Designing a minibinder for a NadR/Ttd14 AAA domain

How can a small protein grip a surface that mixes aromatic rings with charges of both signs? The rings call for close nonpolar contact, while charged groups are costly to bury without a partner. The target here is a NadR/Ttd14 AAA domain-containing protein from Bacteroidota, possibly a single domain of it, and the binder has 64 residues. Every structure and binding effect below is computed by a predictive model rather than measured.

Target sequence: MIEKQIYVITGGPGFGKTLIVEELRQLGYNCSKEFARDLILSEQESGGEVLPWKNPKLFQQNILQKRVAFFDSVPAGASAFADRGIPDQLAFARYRGFGTPEILSEYSQKYRYAPLVFVTPPWPEIFVNDSIRTETFEEACRIHEIVVETYISLNYQIIELPLLPLKLRTKYLLENLLNFENDAN

Starting binder: MRRLRGRKPSAAEALARFKGYAPKDGPTEADLEEFIRELRAVGYSDEELREFRRLFRRHFFAAQ

The predicted pose of the binder on its target:
């Protein structure tokens, strides 16, 4: 059976991940939504209560379900990109001081992404110019470290993207993906 | 909160204390407002409470 290859793109908040995912989407790749942000927006528009500050447990359960649904939607032998993965939920729980929720640990073991995880590194110039963010740069770096540690602890290989303009960062990502897939044959 | 000579704990120090009491599934807005009432009762000003609220929301609600 040919395994699906779902490549996670992750990193601390505000380091340019959204732009890379959008470029990959414009190039025709199957890319997931960023499910946490998407759920918040849809619940706010509908007047729903599945929000981190109202129903955090249900919010996390819904995000997990959406990530599993995306994982299952990718056909055998197909490739896709996930805009964050299930291990990101685990990392954010650790950042907030909630330890290691058992269901997130179990699902992180059960639903295995492609072995390469692409990470946008800390980048002060982009962080300041990219958005109005509530996290400080130092907080974003701390989240970044925890995300990377979490993926490493689950035996993923981290590919850190270079501090280069968007098209060159995307090219670097695709070259590493191609080299990995060629070596696996 | 450990006594500090000449001042009460900052909003950041009060947040650190709350992290030891936070619910395992994560705090809600109701939990925040309950702690705000406690801080007000011990003399925190509206400005200090506004800062605490900002720091709390940033830590627990913003990074998703």
């Amino acid at each position: 059976m040919i395994e699906k290859q779902i490549y996670v793109i992750t990193g601390g908040p505000g380091f340019g991940k959204t732009l890379i995912v959008e470029e990959l989407r414009q190039l025709g790749y199957n890319c997931s939504k960023e499910f946490a942000r998407d759920l918040i927006l849809s619940e706010q528009e509908s007047g729903g209560e599945v929000l981190p500050w109202k129903n955090p447990k249900l919010f996390q359960q819904n995000i997990l379900q959406k990530r599993v649904a995306f994982f299952d939607s990718v056909p055998a032998g197909a490739s896709a990109f996930a805009d964050r993965g299930i291990p990101d939920q685990l990392a954010f729980a650790r950042y907030r001081g909630f330890g290691t929720p058992e269901i997130l640990s179990e699902y992180s073991q059960k639903y295995r992404y492609a072995p390469l995880v692409f990470v946008t590194p800390p980048w002060p110039e982009i962080f300041v110019n990219d958005s109005i963010r509530t996290e400080t740069f130092e907080e974003a770096c701390r989240i970044h470290e925890i995300v990377v540690e979490t993926y490493i602890s689950l035996n993923y290989q981290i590919i850190e993207l270079p501090l280069l303009p968007l098209k060159l960062r995307t090219k670097y990502l695709l070259e590493n993906l191609l080299n990995f897939e060629n070596d696996a044959n | 909160m450990r006594r500090l000579r000449g001042r009460k704990p900052s909003a950041a120090e009060a947040l650190a204390r709350f992290k030891g009491y936070a619910p395992k599934d994560g705090p809600t807005e109701a939990d925040l407002e309950e702690f705000i009432r406690e801080l007000r009762a011990v003399g925190y000003s509206d400005e200090e409470l506004r800062e605490f609220r900002r720091l709390f929301r940033r830590h627990f609600f913003a990074a998703q």

Each variant edits the binder and is compared with the parent sequence, the leading design at that point.

Problem. Binder R58, in helix 3, rests against target T134 and E135 and forms a salt bridge with E139. Does R58K disrupt association?

Solution. Yes, association is predicted to suffer, and the variant cannot be placed reliably. Lysine keeps the charge, so arginine's reach or broad guanidinium group probably matters. The parent stays.

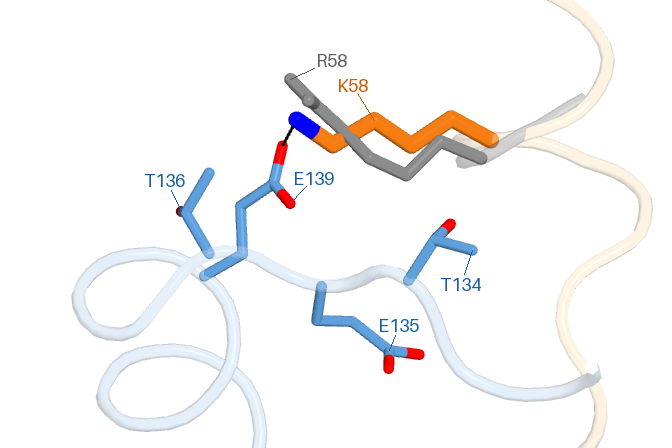
R58K near target T134, E135 and E139, with the old side chain gray, the new one orange and target residues blue. These views use one predicted model apiece and draw its polar contacts as dashes; the discussion ignores those that don't recur across predictions.

Problem. In the binder's tail, A63 grazes target R96 and E135, and Q64 touches target A36. Predict the effect of A63W+Q64D on complex formation.

Solution. It is predicted to be strongly favoured. W63 lies against target A36, I40, P52, F59, Q60 and R96, while D64 meets P13 and makes a backbone hydrogen bond to R84. The indole plausibly fills a largely nonpolar hollow, though either edit could contribute. This becomes the parent.

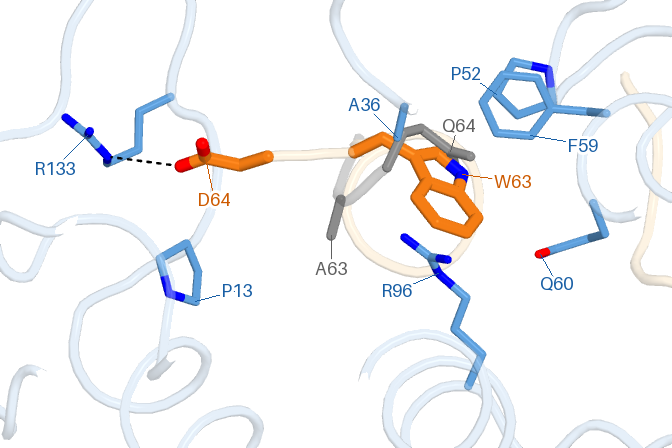
A63W+Q64D near target P13, A36, P52 and F59, with the old binder laid onto the new pose.

Problem. Binder R17, in helix 1, has no lasting target contact. E29, in helix 2, touches target W53, and their backbones share a hydrogen bond. Does R17E+E29L leave binding unchanged?

Solution. No, predicted binding falls sharply. L29 keeps the same contacts and E17 makes none, so contacts do not explain the loss. Both edits are dropped.

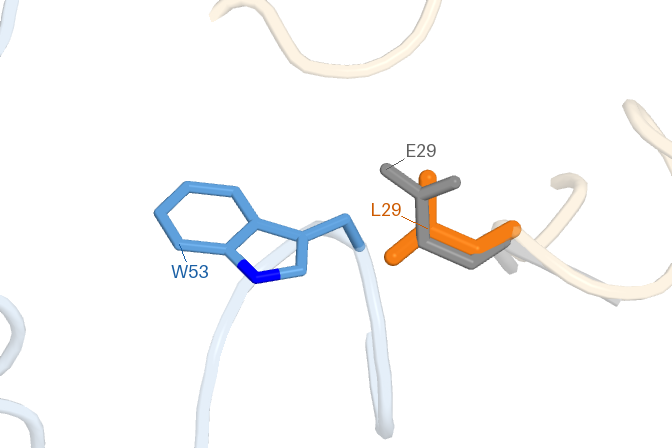
E29L beside target W53.

Problem. Binder F61, in helix 3, touches target W53, and binder W63 occupies the hollow. Does F61W+W63S weaken or strengthen binding?

Solution. It weakens predicted binding. W61 reaches target P52 as well as W53, but S63 only brushes E34, A36 and R37. Emptying the hollow is the likelier cause, and the parent stays.

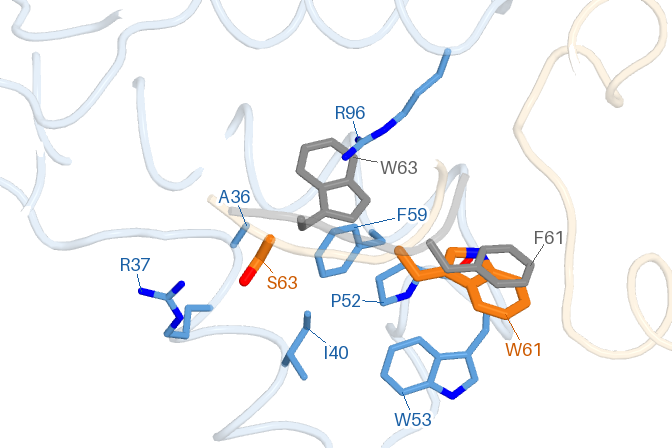
F61W+W63S near target A36, I40, P52, W53 and F59.

Problem. Binder E29 bonds to target W53, and binder R58 pairs with target E139. Does E29S+R58K disrupt association?

Solution. Yes, severely in the prediction, and no dependable pose emerges. R58K was already unfavourable alone, so serine's share is unclear. Neither edit is kept.

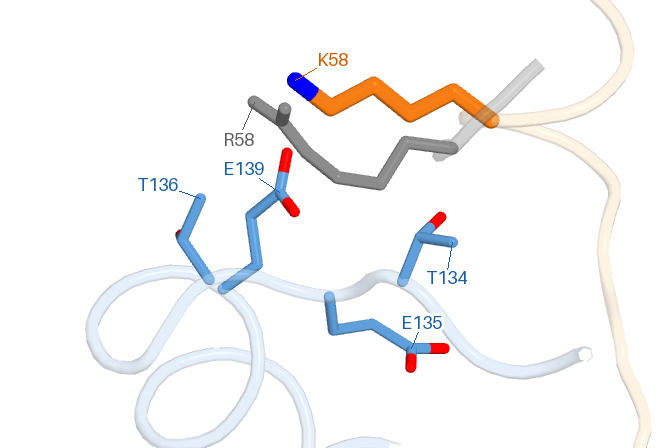
R58K near target T134, E135, T136 and E139.

Problem. Binder E29 meets target W53 through its backbone bond and close contact. Predict the effect of E29R alone on complex formation.

Solution. It is predicted to be strongly disfavoured, with the binder's placement uncertain. Arginine could make the same backbone bond, so the side chain appears to matter, perhaps because its negative charge suits the nearby target lysines. The parent stays.

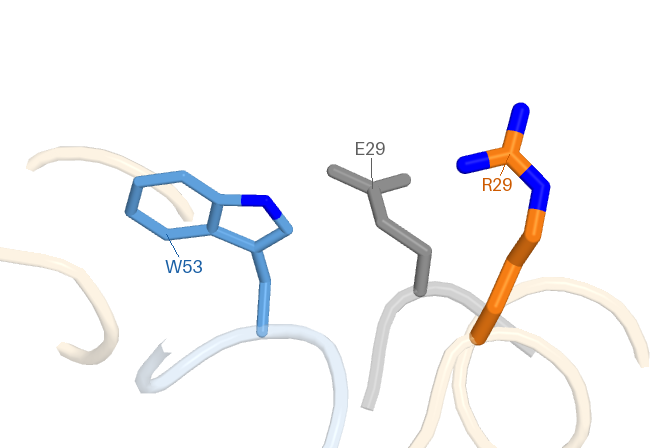
E29R beside target W53, with the variant laid onto the earlier pose.

Problem. Binder K19, in helix 1, skims target Y95 and R96, while binder E29 adjoins target W53. Does K19P+E29I leave binding unchanged?

Solution. No, predicted binding drops steeply and the pose is unresolved. Proline may break helix 1, and glutamate is again missing at 29, but the effects cannot be separated. Both edits are discarded.

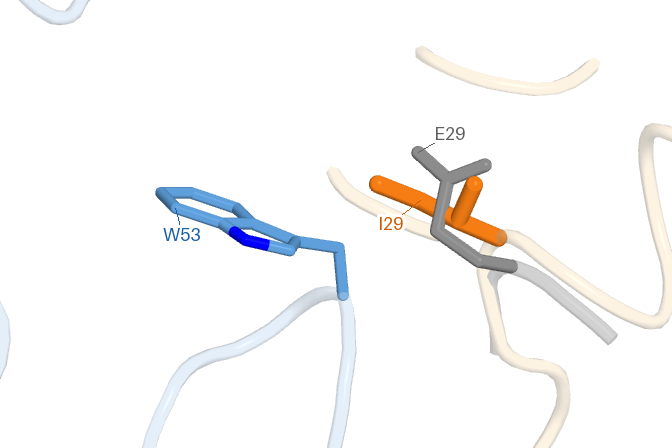
E29I beside target W53.

Problem. Binder K19 makes only glancing contact with target Y95 and R96. Does K19A weaken or strengthen binding?

Solution. It strengthens predicted binding. A19 has no persistent target contact, but binder H59 gains a hydrogen bond to target Y95. Alanine may remove repulsion from R96 while, unlike proline, supporting the helix. This becomes the parent.

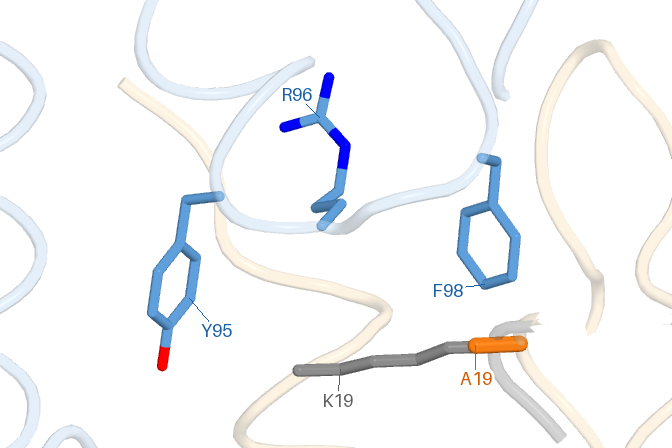
K19A near target Y95, R96 and F98.

Problem. Binder A62 touches target Y95 and makes a backbone hydrogen bond to R96. Binder D64 now forms a salt bridge with target R67, keeps its bond to R84 and touches D88, Q89 and F92. Does A62K+D64N disrupt association?

Solution. Yes, the predicted disruption is large, leaving no trustworthy pose. The pair removes a negative charge and adds a positive one among target arginines, which probably suits them poorly. The parent stays.

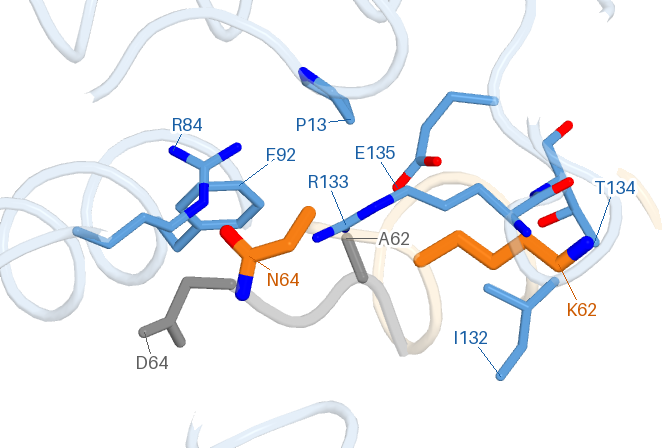
A62K+D64N near target R84, F92 and R133, with the variant laid onto the earlier pose.

Problem. Binder F60, in helix 3, leans on target F98, and binder D64 pairs with target R67. Predict the effect of F60Y+D64P on complex formation.

Solution. It is predicted to be disfavoured. Y60 still meets F98. P64 touches target I63, D88, Q89 and F92 and makes backbone hydrogen bonds to R67 and R84, but the salt bridge is gone, a plausible cause. Neither edit is kept.

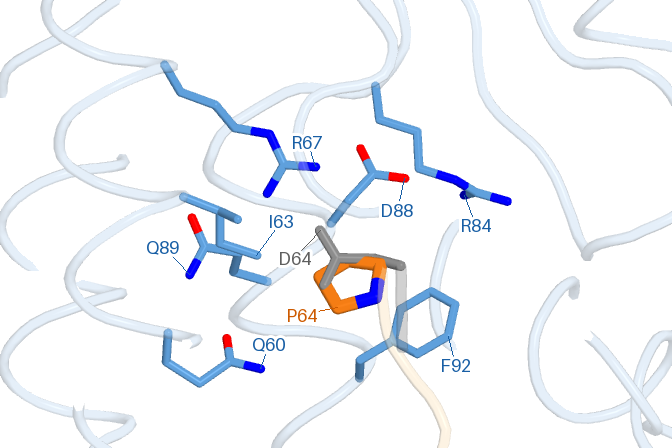
D64P near target R67, R84, D88, Q89 and F92.

Problem. In helix 3, binder R54 has no regular target contact, while H59 touches and hydrogen-bonds to target Y95 and R96. Does R54A+H59R leave binding unchanged?

Solution. No, predicted binding rises. A54 stays clear of the target, and R59 keeps contact with Y95 and a bond to its backbone. Binder F60 gains target R96, while binder T28 loses target W53. These shifts offer no clear explanation, and neither edit is isolated. This becomes the parent.

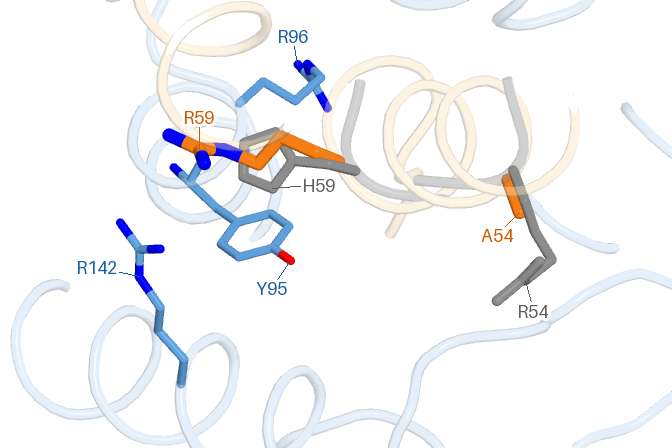
R54A+H59R near target Y95, R96 and R142.

Problem. Binder R58 bridges to target E139, and binder F60 lies against target R96 and F98. Does R58M+F60W weaken or strengthen binding?

Solution. It greatly weakens predicted binding. M58 touches target T136, E139 and A140 without a salt bridge, and W60 keeps the old partners. The binder shifts, gaining some tail contacts but pulling its A22 and P27 off target F98. Lost charge, added bulk or both may be responsible. The parent stays.

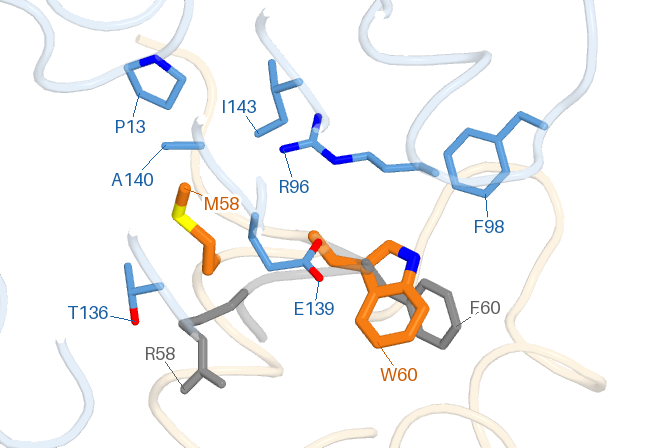
R58M+F60W near target R96, F98, T136, E139 and A140.

Problem. Binder A11, in helix 1, makes no sustained target contact. Binder W63 nestles among target A36, R37, I40, P52, F59 and I132. Does A11L+W63P disrupt association?

Solution. Yes, it is predicted to be badly disrupted. L11 adds no contact. P63 retains target A36, I40 and I132 and gains a backbone bond to R133, but loses the rest, and binder D64 loses its bond to target R84. Like serine, proline is probably too small for the hollow. Both edits are dropped.

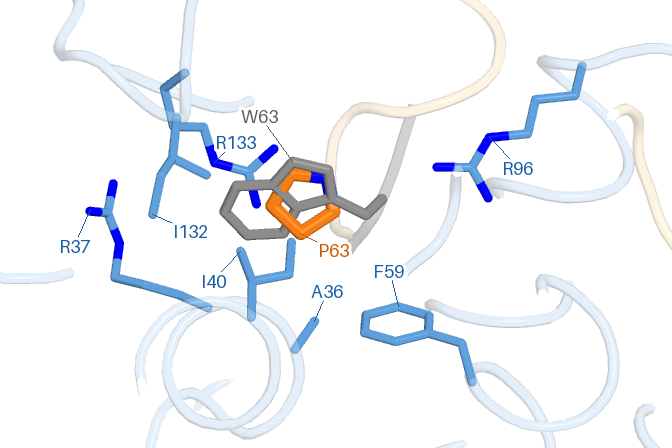
W63P near target A36, I40, F59, I132 and R133.

Problem. Binder P23, in a loop, lightly contacts target F98, and binder R58 pairs with target E139. Predict the effect of P23A+R58D on complex formation.

Solution. It is predicted to be disfavoured. A23 loses that light contact. D58 hydrogen-bonds to target T134 but brings a negative charge close to E139, probably trading attraction for repulsion. The parent stays.

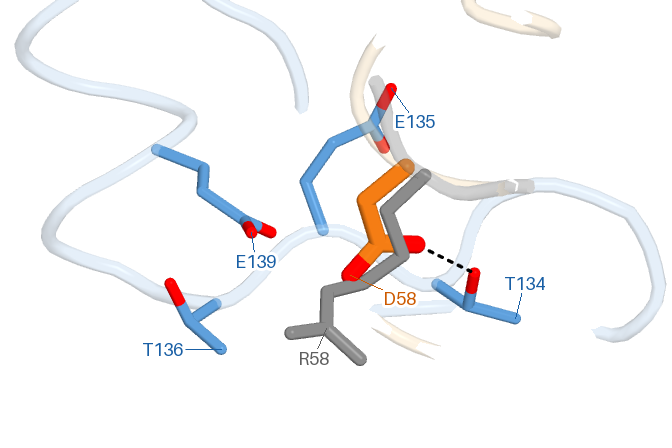
R58D near target T134, E135, T136 and E139.

Problem. Binder A22, in the same loop, touches target F98, and binder D64 links to target R67 and R84. Does A22I+D64E leave binding unchanged?

Solution. No, predicted binding falls a long way. E64 keeps the R67 salt bridge, but its backbone bond moves to target R133. The binder shifts, with I22 making a backbone bond to target K54 and binder E29 losing its bond to target W53. The longer acid may misalign the tail, or isoleucine may crowd the loop. Neither edit is kept.

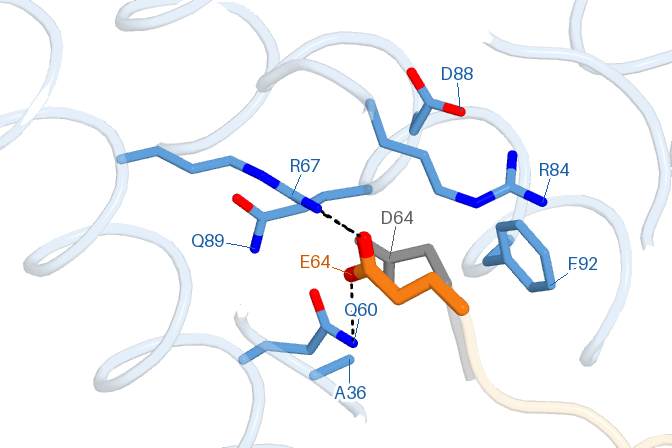
D64E near target A36, R67, R84 and F92.

Problem. Binder A19 now just reaches target F98, which binder A22 also touches. Does A19H+A22I weaken or strengthen binding?

Solution. It weakens predicted binding, although both new residues contact F98 and H19 hydrogen-bonds to the backbone of target G97. Extra bulk may fit poorly here, but the contacts do not settle the cause. The parent stays.

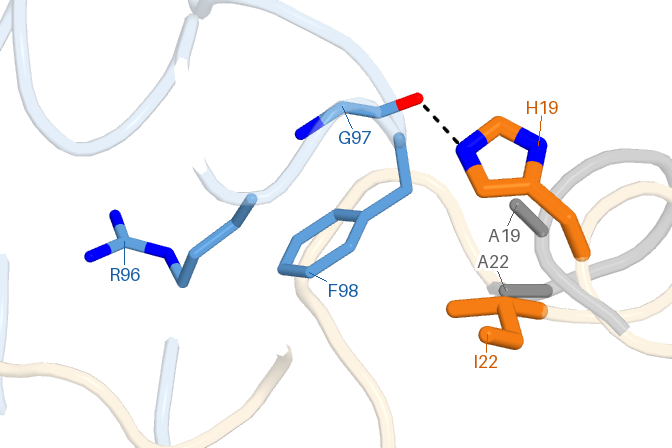
A19H+A22I near target R96, G97 and F98.

The best design carries K19A+R54A+H59R+A63W+Q64D. It is predicted to bind far better than the start, with a confidently modelled interface.

Final binder: MRRLRGRKPSAAEALARFAGYAPKDGPTEADLEEFIRELRAVGYSDEELREFRALFRRRFFAWD

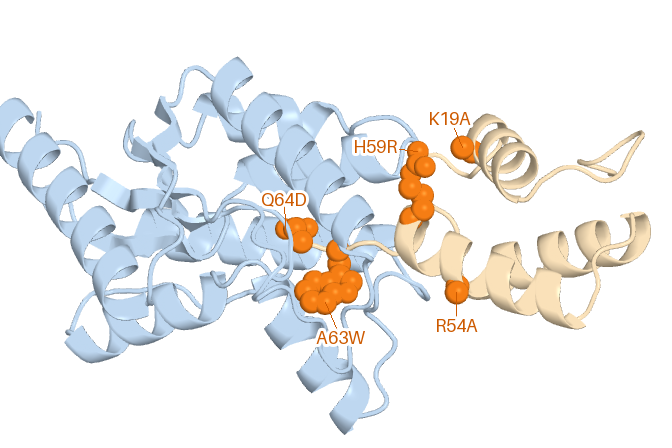
The final complex, with the target pale blue, the binder pale orange and changed side chains as orange spheres.

What does this target want? The predictions favour an interface carried by binder positions 58 to 64: arginine at 58 for target E139, a large aromatic at 63 for the hollow around target A36, I40, P52 and F59, and a short acid at 64 for target R67 and R84. Between them, binder R59 and A62 meet target Y95, while the phenylalanines at 60 and 61 cover target F98 and W53. Away from the tail, the predictions favour glutamate at 29 beside target W53, and small residues at 19 and 22 near target F98.

They disfavour replacing binder R58 or E29, even with lysine at 58, as well as shrinking W63, altering D64 or adding bulk around target F98. Only the edits R58K, E29R and K19A were tried alone, so the other preferences are inferred from paired edits and modelled contacts.